The target is a YdhG-like domain-containing protein from Staphylococcus, possibly a single domain of it. Its site spans several strands and neighbouring loops, along with the tail of the chain, and mixes aromatic and charged side chains.

Target sequence: METLDDFLETIDKEAHREKLKKVLQTILENYPELTMEIKWNQPMLLYKDNGSFILGFSKAKPHFAISPEKYTLDTFADDIKAAGYQMTKMFMKIKWTDEVNYDLIYRIIDFNIKDKKDSTSFWRR

Starting binder, a helical minibinder of 85 residues: MLSKSDRKMLVKFLFFNYAKAALQSGSFESEEALDKKIDIIDEKEDKLANMSIDDIMKFFEYHGMDKKKLKKIAKEALKEIKKFQ

Folding the sequences together gives this model.
């Protein structure tokens, strides 16, 4: 799997493909310091200057999932639940039928960029 | 030979891919069962980082990762780790 289109084609419903494509485009338009790469068969947003992981995207039948690392999920757990999203210890889940809370997503991204702008590793140590 | 820090990064890559595959498969009885397994592996991260790469790979194979996929993931993870050296 090499491109975003390759990943999106693994999503059965066209409406779901368009929704996730729009989410990724919207985030990238607001964050010129991030780049997207397809790694381990999923879109990953990396900090351009050092290549450190900021946000990962995956999919399932009822939702797409966002992974900002466990530390960030723990930090934002109350806010994620207040936004109406379910979560595991590794992922927050946004149902295909849910409204996308971009304010929350941007606060999560801002937190990770601030914490990882000087990082020397892909993952948090 | 990888440093302990690099072996810890390798463990994190393998763990991330394990958790992703488990999420996608729907093979867990509940999200609680998935979280419990994630907790068990998370608690062993430092111990795993002290093991040889071969023993780290055997640990994830024991927990249900396919050996062929595991080798591929580890190879790509080591390439990524090298970028930060």
């Amino acid at each position: 799997m090499e491109t975003l289109d390759d990943f999106l084609e693994t999503i059965d419903k066209e409406a779901h493909r368009e929704k996730l494509k729009k989410v990724l485009q919207t985030i990238l338009e607001n964050y010129p310091e991030l780049t997207m790469e397809i790694k381990w068969n999923q879109p990953m947003l990396l900090y351009k200057d050092n290549g450190s992981f900021i946000l990962g995207f995956s999919k399932a039948k009822p939702h797409f999932a966002i992974s900002p690392e466990k530390y960030t999920l723990d930090t934002f757990a109350d806010d994620i639940k207040a936004a109406g999203y379910q979560m595991t210890k590794m992922f927050m889940k946004i149902k295909w039928t849910d409204e996308v809370n971009y304010d929350l997503i941007y606060r999560i991204i801002d937190f990770n960029i601030k914490d990882k702008k000087d990082s020397t590793s892909f993952w948090r140590r | 030979m990888l440093s302990k820090s690099d072996r810890k990064m390798l463990v994190k890559f393998l763990f991330f891919n394990y958790a992703k595959a488990a999420l996608q498969s729907g093979s867990f009885e509940s999200e609680e069962a998935l979280d419990k397994k994630i907790d068990i592996i998370d608690e062993k991260e430092d111990k795993l980082a002290n093991m040889s790469i071969d023993d780290i790979m055997k640990f994830f194979e024991y927990h249900g990762m396919d050996k062929k996929k595991l080798k591929k993931i580890a190879k790509e993870a080591l390439k990524e780790i090298k970028k930060f050296q």

All structures and binding effects described here are computed, not measured. Each mutant carries one change in the binder and is compared with the reference, the best design so far, which is initially the starting binder.

## Mutant 1: position 16

What happens when Phe16, in the binder's first helix, changes to Leu?

Result: The predicted effect is strongly negative. Phe16 packs against target Gln42, Met44 and Trp123, whereas the Leu mutant cannot be placed on the target with confidence. The broad ring probably supplies packing that a smaller, branched side chain cannot.

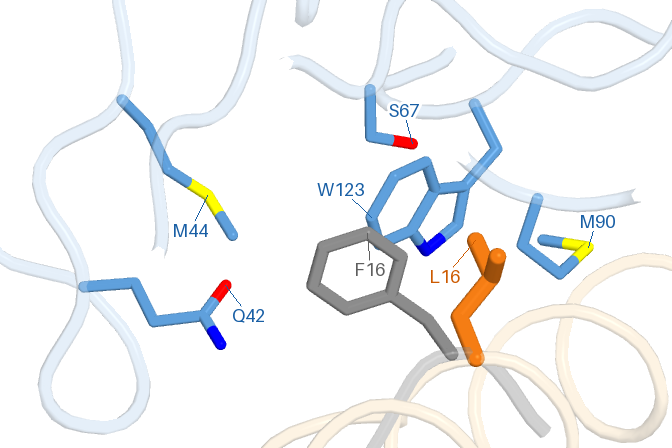
Phe16 to Leu near target Gln42, Met44 and Trp123, with the old side chain gray, the new one orange and target residues blue. Each close-up shows one of several predicted models, with close polar atoms joined by dashes; the text counts only contacts that most of the models share.

## Mutant 2: position 13

One turn earlier, how does Phe13 to Tyr fare?

Result: It ranks far lower. Both rings lie against target Trp40, Phe122 and Trp123, so the contacts do not explain the drop. The added hydroxyl may crowd this aromatic cluster.

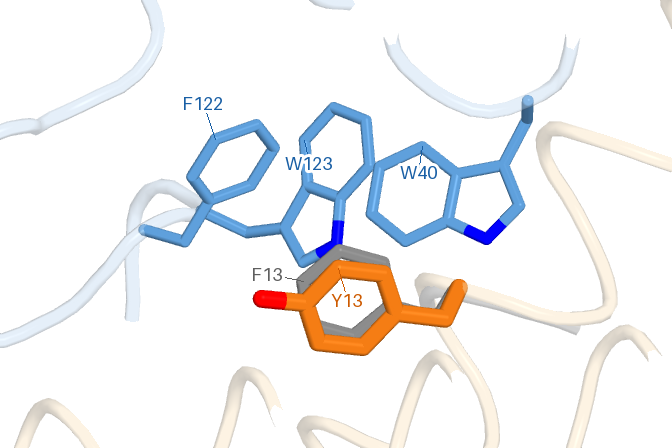
Phe13 to Tyr beside target Trp40, Phe122 and Trp123.

## Mutant 3: position 84

What does Phe84 to Met do at the end of the fourth helix?

Result: The mutant comes out behind in the prediction. Met keeps the ring's contacts with target Asn50, Gly51, Ser121 and Phe122 but loses Thr120. A flexible chain seems to cover these loops less fully.

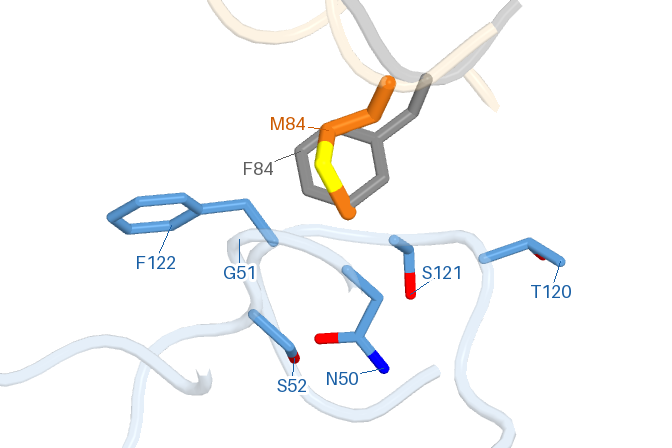
Phe84 to Met among target Asn50, Gly51, Thr120, Ser121 and Phe122.

## Mutant 4: position 13

What if Phe13 changes to Ser?

Result: This is expected to enhance affinity, and the mutant becomes the reference. Ser13 gives up target Phe122, still touches Trp40 and hydrogen bonds to Trp123. Binder Phe16 also gains contact with target Ser67 and Phe91. Taken with the Tyr mutant, this suggests that a polar group suits the spot when it sits on a short side chain.

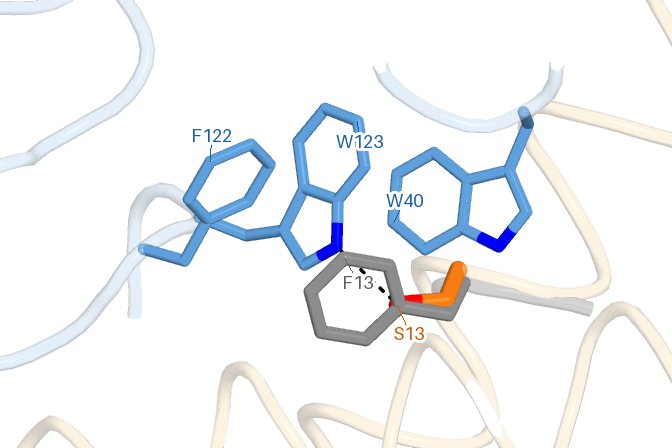
Phe13 to Ser with target Trp40, Phe122 and Trp123.

## Mutant 5: position 76

How does Glu76 to Asp, in the fourth helix, compare?

Result: It ranks lower. Glu76 packs on target Lys39 and Trp40 and hydrogen bonds to the Trp40 backbone. Asp, one carbon shorter, keeps only the Trp40 packing, and binder Ile73 also loses its hydrogen bond to that residue. Reach may matter in this arrangement.

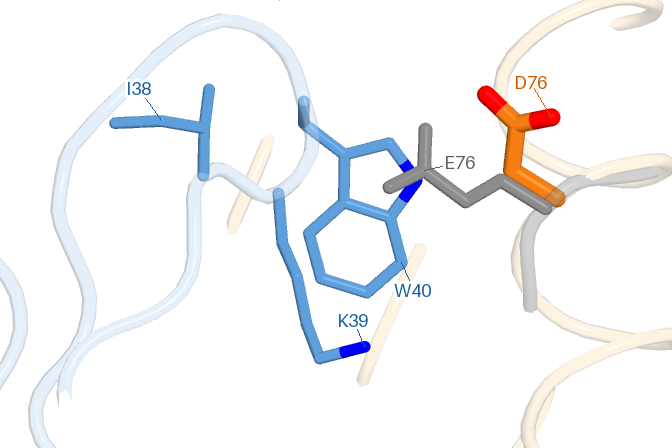
Glu76 to Asp near target Lys39 and Trp40.

## Mutant 6: position 84

What follows from changing Phe84 to Leu?

Result: The change is expected to reduce affinity. Where Phe rests across the target loops carrying Asn50 and Phe122, Leu makes no lasting contact. With Met also behind, the ring's shape apparently matters beyond hydrophobicity alone.

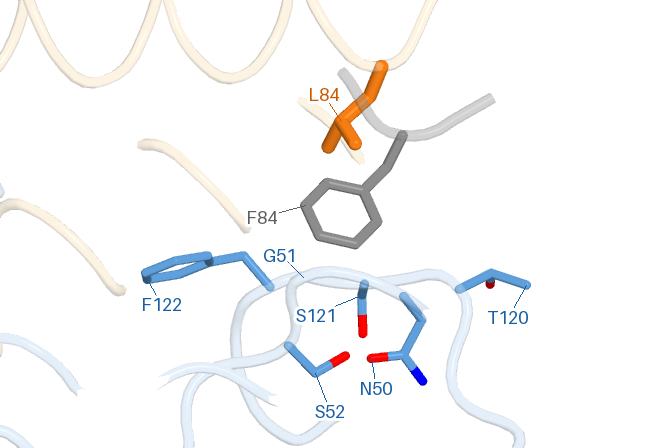
Phe84 to Leu near target Asn50, Gly51 and Phe122.

## Mutant 7: position 80

What comes of reversing a fourth-helix charge, Glu80 to Arg?

Result: The mutant falls far behind in the prediction. Glu80 forms a salt bridge with target Lys39. Arg finds target Glu37 instead and still touches Phe122, but it brings a positive charge close to Lys39. That repulsion and the lost bridge probably outweigh the new pairing.

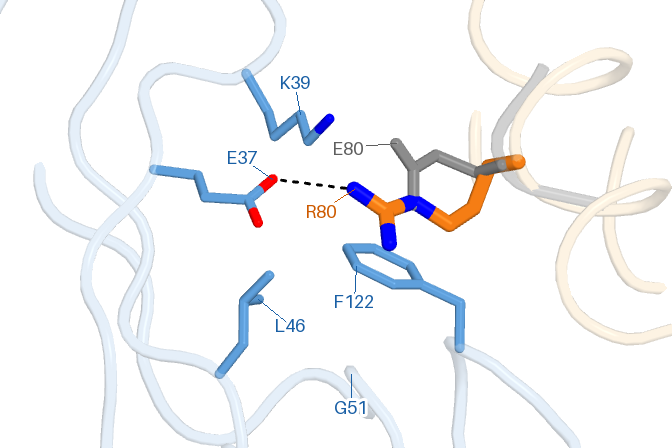
Glu80 to Arg with target Glu37, Lys39 and Phe122.

## Mutant 8: position 24

Back in the first helix, what does Gln24 to Trp do?

Result: It ranks about level with the reference, which stays. Both side chains hydrogen bond to target Ser58. Trp adds packing on target Lys59 while binder Leu23 loses target Lys93, so gain and loss may cancel.

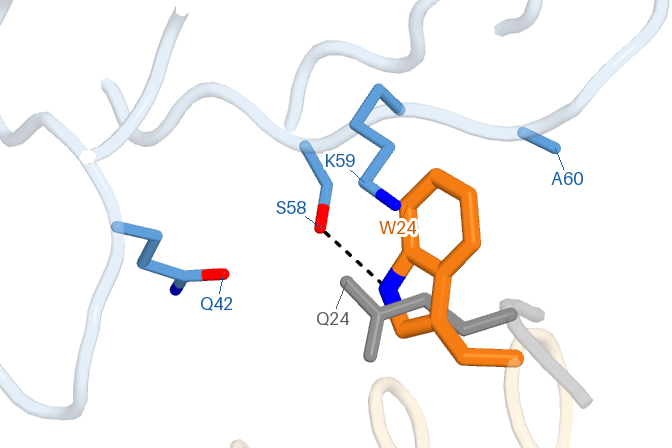
Gln24 to Trp beside target Ser58 and Lys59.

## Mutant 9: position 20

How does the interface respond to Lys20 to Met?

Result: The predicted effect is positive, and this mutant takes over as the reference. Lys20 hydrogen bonds to the backbone of target Trp40 and packs on Gln42 and Phe91. Met drops that bond, extends the packing to Phe57, Ser58 and Ser67, and hydrogen bonds to Ser58 through its own backbone. An uncharged chain likely settles against these strands more easily than one whose charge needs water.

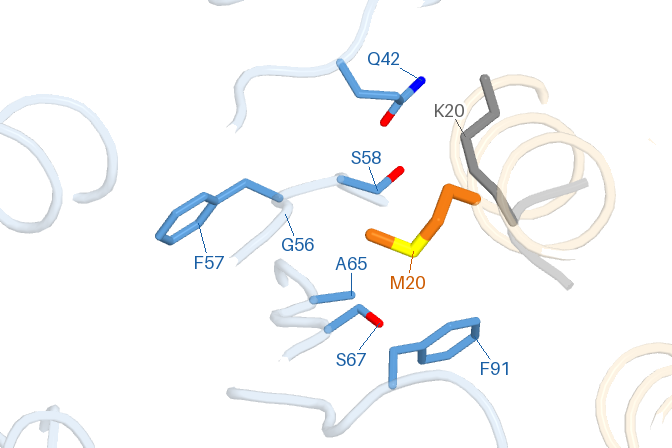
Lys20 to Met among target Gln42, Phe57, Ser58, Ser67 and Phe91.

## Mutant 10: position 9

Early in the first helix, what is the effect of Met9 to Asp?

Result: The mutant ranks lower. Met9 packs on target Trp123 and Arg125, while Asp keeps Trp123 and forms a salt bridge with Arg125. Binder Asp42, meanwhile, loses its bridge to target Lys70. The new ion pair may not repay that loss and the missing nonpolar surface.

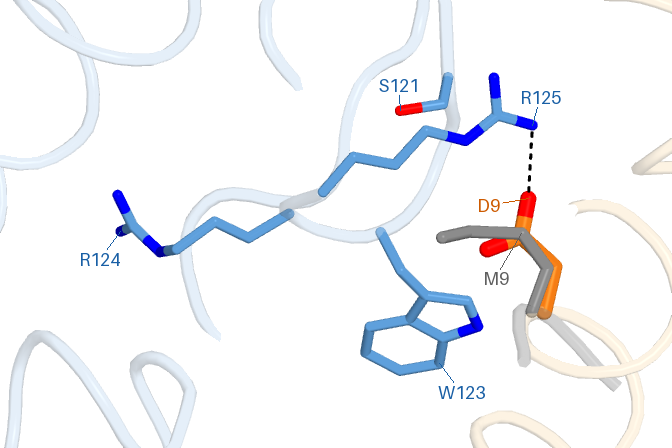
Met9 to Asp beside target Trp123 and Arg125.

## Mutant 11: position 42

What happens in the second helix when Asp42 changes to Pro?

Result: This is expected to reduce affinity sharply. Asp42 packs on target Lys70 and Lys89 and forms a salt bridge with Lys70; Pro holds neither. Besides removing the charge, proline lacks a backbone NH and may distort the helix.

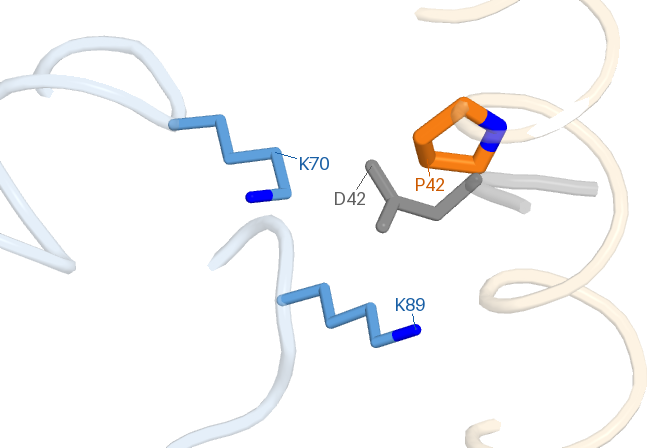
Asp42 to Pro near target Lys70 and Lys89.

## Mutant 12: position 19

How does Ala19 to Lys, in the first helix, turn out?

Result: It comes out behind in the prediction. Either residue touches target Met90, but with Lys, binder Phe15 loses Met90 and binder Met20 loses its hold on target Phe57 and its bond to Ser58. The long, charged chain may unsettle its neighbours.

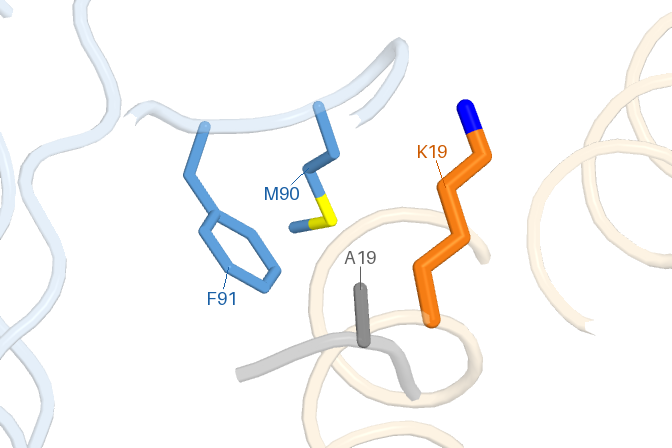
Ala19 to Lys beside target Met90 and Phe91.

## Mutant 13: position 23

One turn further on, what about Leu23 to Ser?

Result: The predicted effect is neutral, so Leu stays. Leu23 touches target Lys59, Ala60, His63 and Phe91, and Ser keeps only Phe91. Binder Phe16 gains target Ser67 and Phe91, which may compensate.

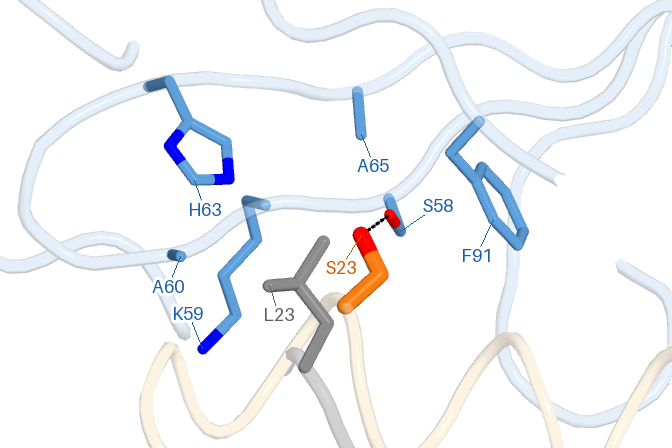
Leu23 to Ser near target Lys59, Ala60, His63 and Phe91.

## Mutant 14: position 8

What does Lys8 to Ala do near the start of the first helix?

Result: The ranking hardly moves, and the change is not kept. Lys8 only grazes target Arg125, and Ala has no regular partner, so there seems little to lose.

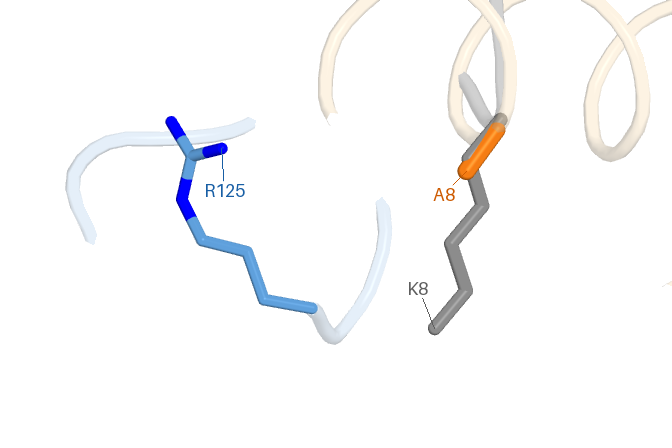
Lys8 to Ala near target Arg125.

## Mutant 15: position 76

How does Glu76 to Asp fare now that the reference carries Met20?

Result: This time it comes out even in the prediction, and Glu stays. Asp loses a hydrogen bond to target Trp40 but still packs on it, and binder Phe16 and Ile73 gain contact there. Glu76 has no Lys39 contact to lose in this reference, so the cost of shortening appears to depend on context.

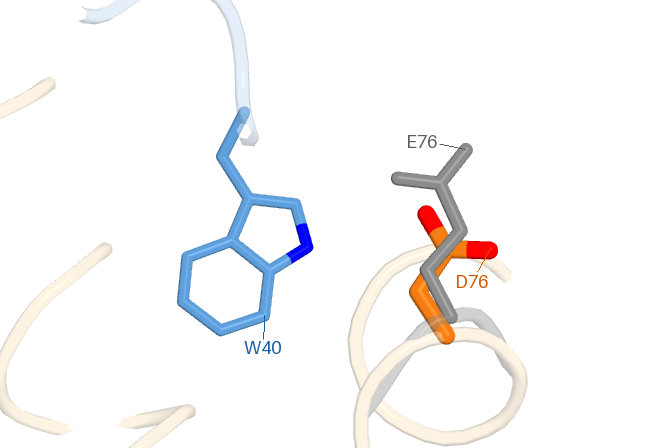
Glu76 to Asp beside target Trp40.

## Mutant 16: position 31

What does the same shortening, Glu31 to Asp, do in the second helix?

Result: Predicted affinity is about the same, leaving the reference in place. Asp trades packing and a hydrogen bond with target His63 for contact with Thr88. Both acids form a salt bridge with target Lys93, which may be what counts.

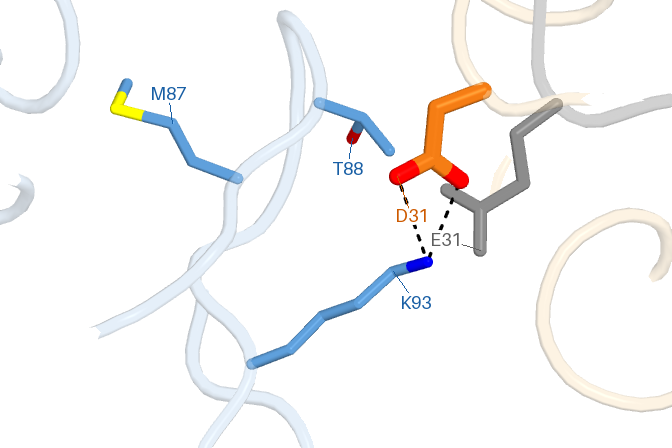
Glu31 to Asp near target Thr88 and Lys93, with the old binder laid onto the new pose.

## Mutant 17: position 42

What if Asp42 changes to Trp?

Result: The predicted effect is negative. Trp still packs on target Lys70 and Lys89 but cannot form the salt bridge. Since Trp and Pro both fall behind, the negative charge is probably valuable here.

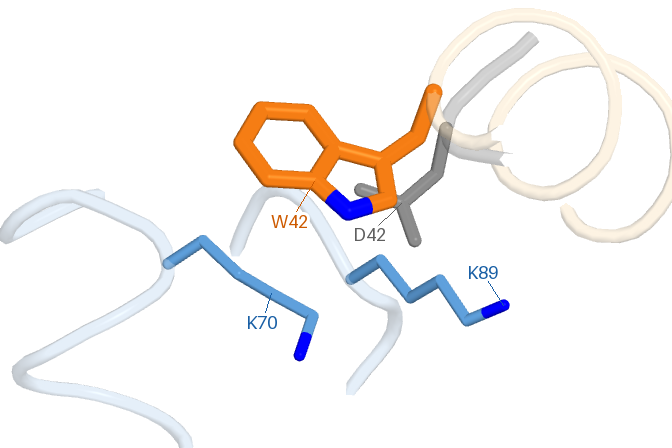
Asp42 to Trp beside target Lys70 and Lys89.

## Mutant 18: position 20

How does Met20 to Ser compare?

Result: It ranks far lower. Ser keeps target Gln42 but loses Phe57, Ser58, Ser67 and Phe91, and binder Leu23 slips off target Lys59 and Ala60. Across Lys, Met and Ser, this position seems to need length, preferably without charge.

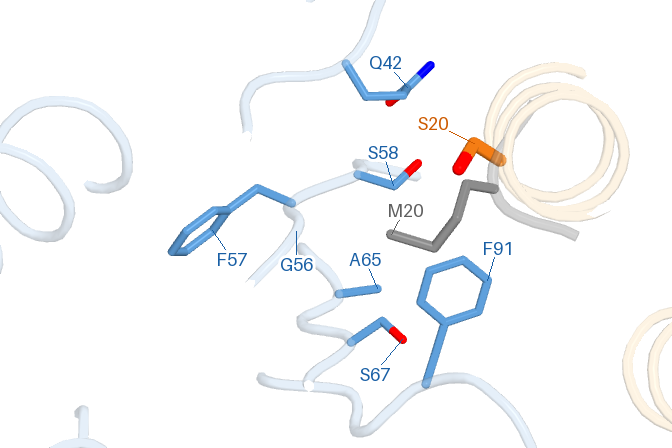
Met20 to Ser among target Gln42, Phe57, Ser58, Ser67 and Phe91.

## Mutant 19: position 34

In the second helix, what does Leu34 to Glu bring?

Result: The mutant comes out ahead in the prediction and becomes the reference. Leu34 has no persistent target contact, whereas Glu packs on target Thr88 and forms a salt bridge with Lys93. An idle side chain gains a complementary charge, which probably outweighs binder Met20 losing target Phe57 and its bond to Ser58.

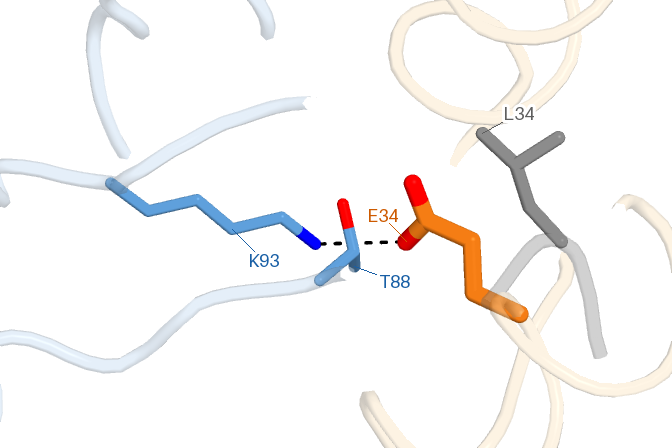
Leu34 to Glu with target Thr88 and Lys93.

## What this target wants

The best design combines Phe13 to Ser, Lys20 to Met and Leu34 to Glu. It ranks far higher than the starting binder, with a confidently modelled interface.

Final sequence: MLSKSDRKMLVKSLFFNYAMAALQSGSFESEEAEDKKIDIIDEKEDKLANMSIDDIMKFFEYHGMDKKKLKKIAKEALKEIKKFQ

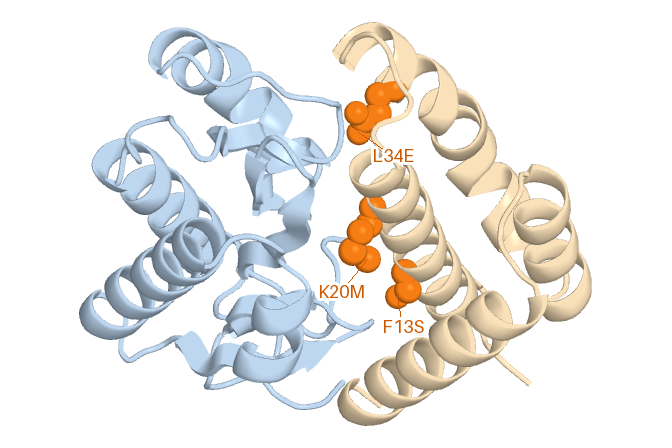
The final complex, with the target pale blue, the binder pale orange and the side chains that differ from the start as orange spheres.

The predictions favor a first helix with an aromatic ring at position 16 against target Met44, Met90, Phe91 and Trp123, and a long, uncharged Met20 against target Gln42, Ser58 and Phe91. Around these, they prefer a small hydrogen-bonding Ser13 beside target Trp123, a nonpolar Met9 and a compact Ala19. In the fourth helix, Phe84 covers the target's loops better than Met or Leu does.

They also favor acids facing the target's lysines: binder Glu31 and Glu34 at Lys93, Asp42 at Lys70 and Lys89, and Glu80 at Lys39. Positions 8, 23 and 24 tolerate the changes tried, and Asp can stand in for Glu31, though for Glu76 only in some contexts.

The changes predicted to cost most, and so to avoid, are Leu at 16, Tyr at 13, Ser at 20, Pro at 42 and a positive Arg at 80, next to target Lys39.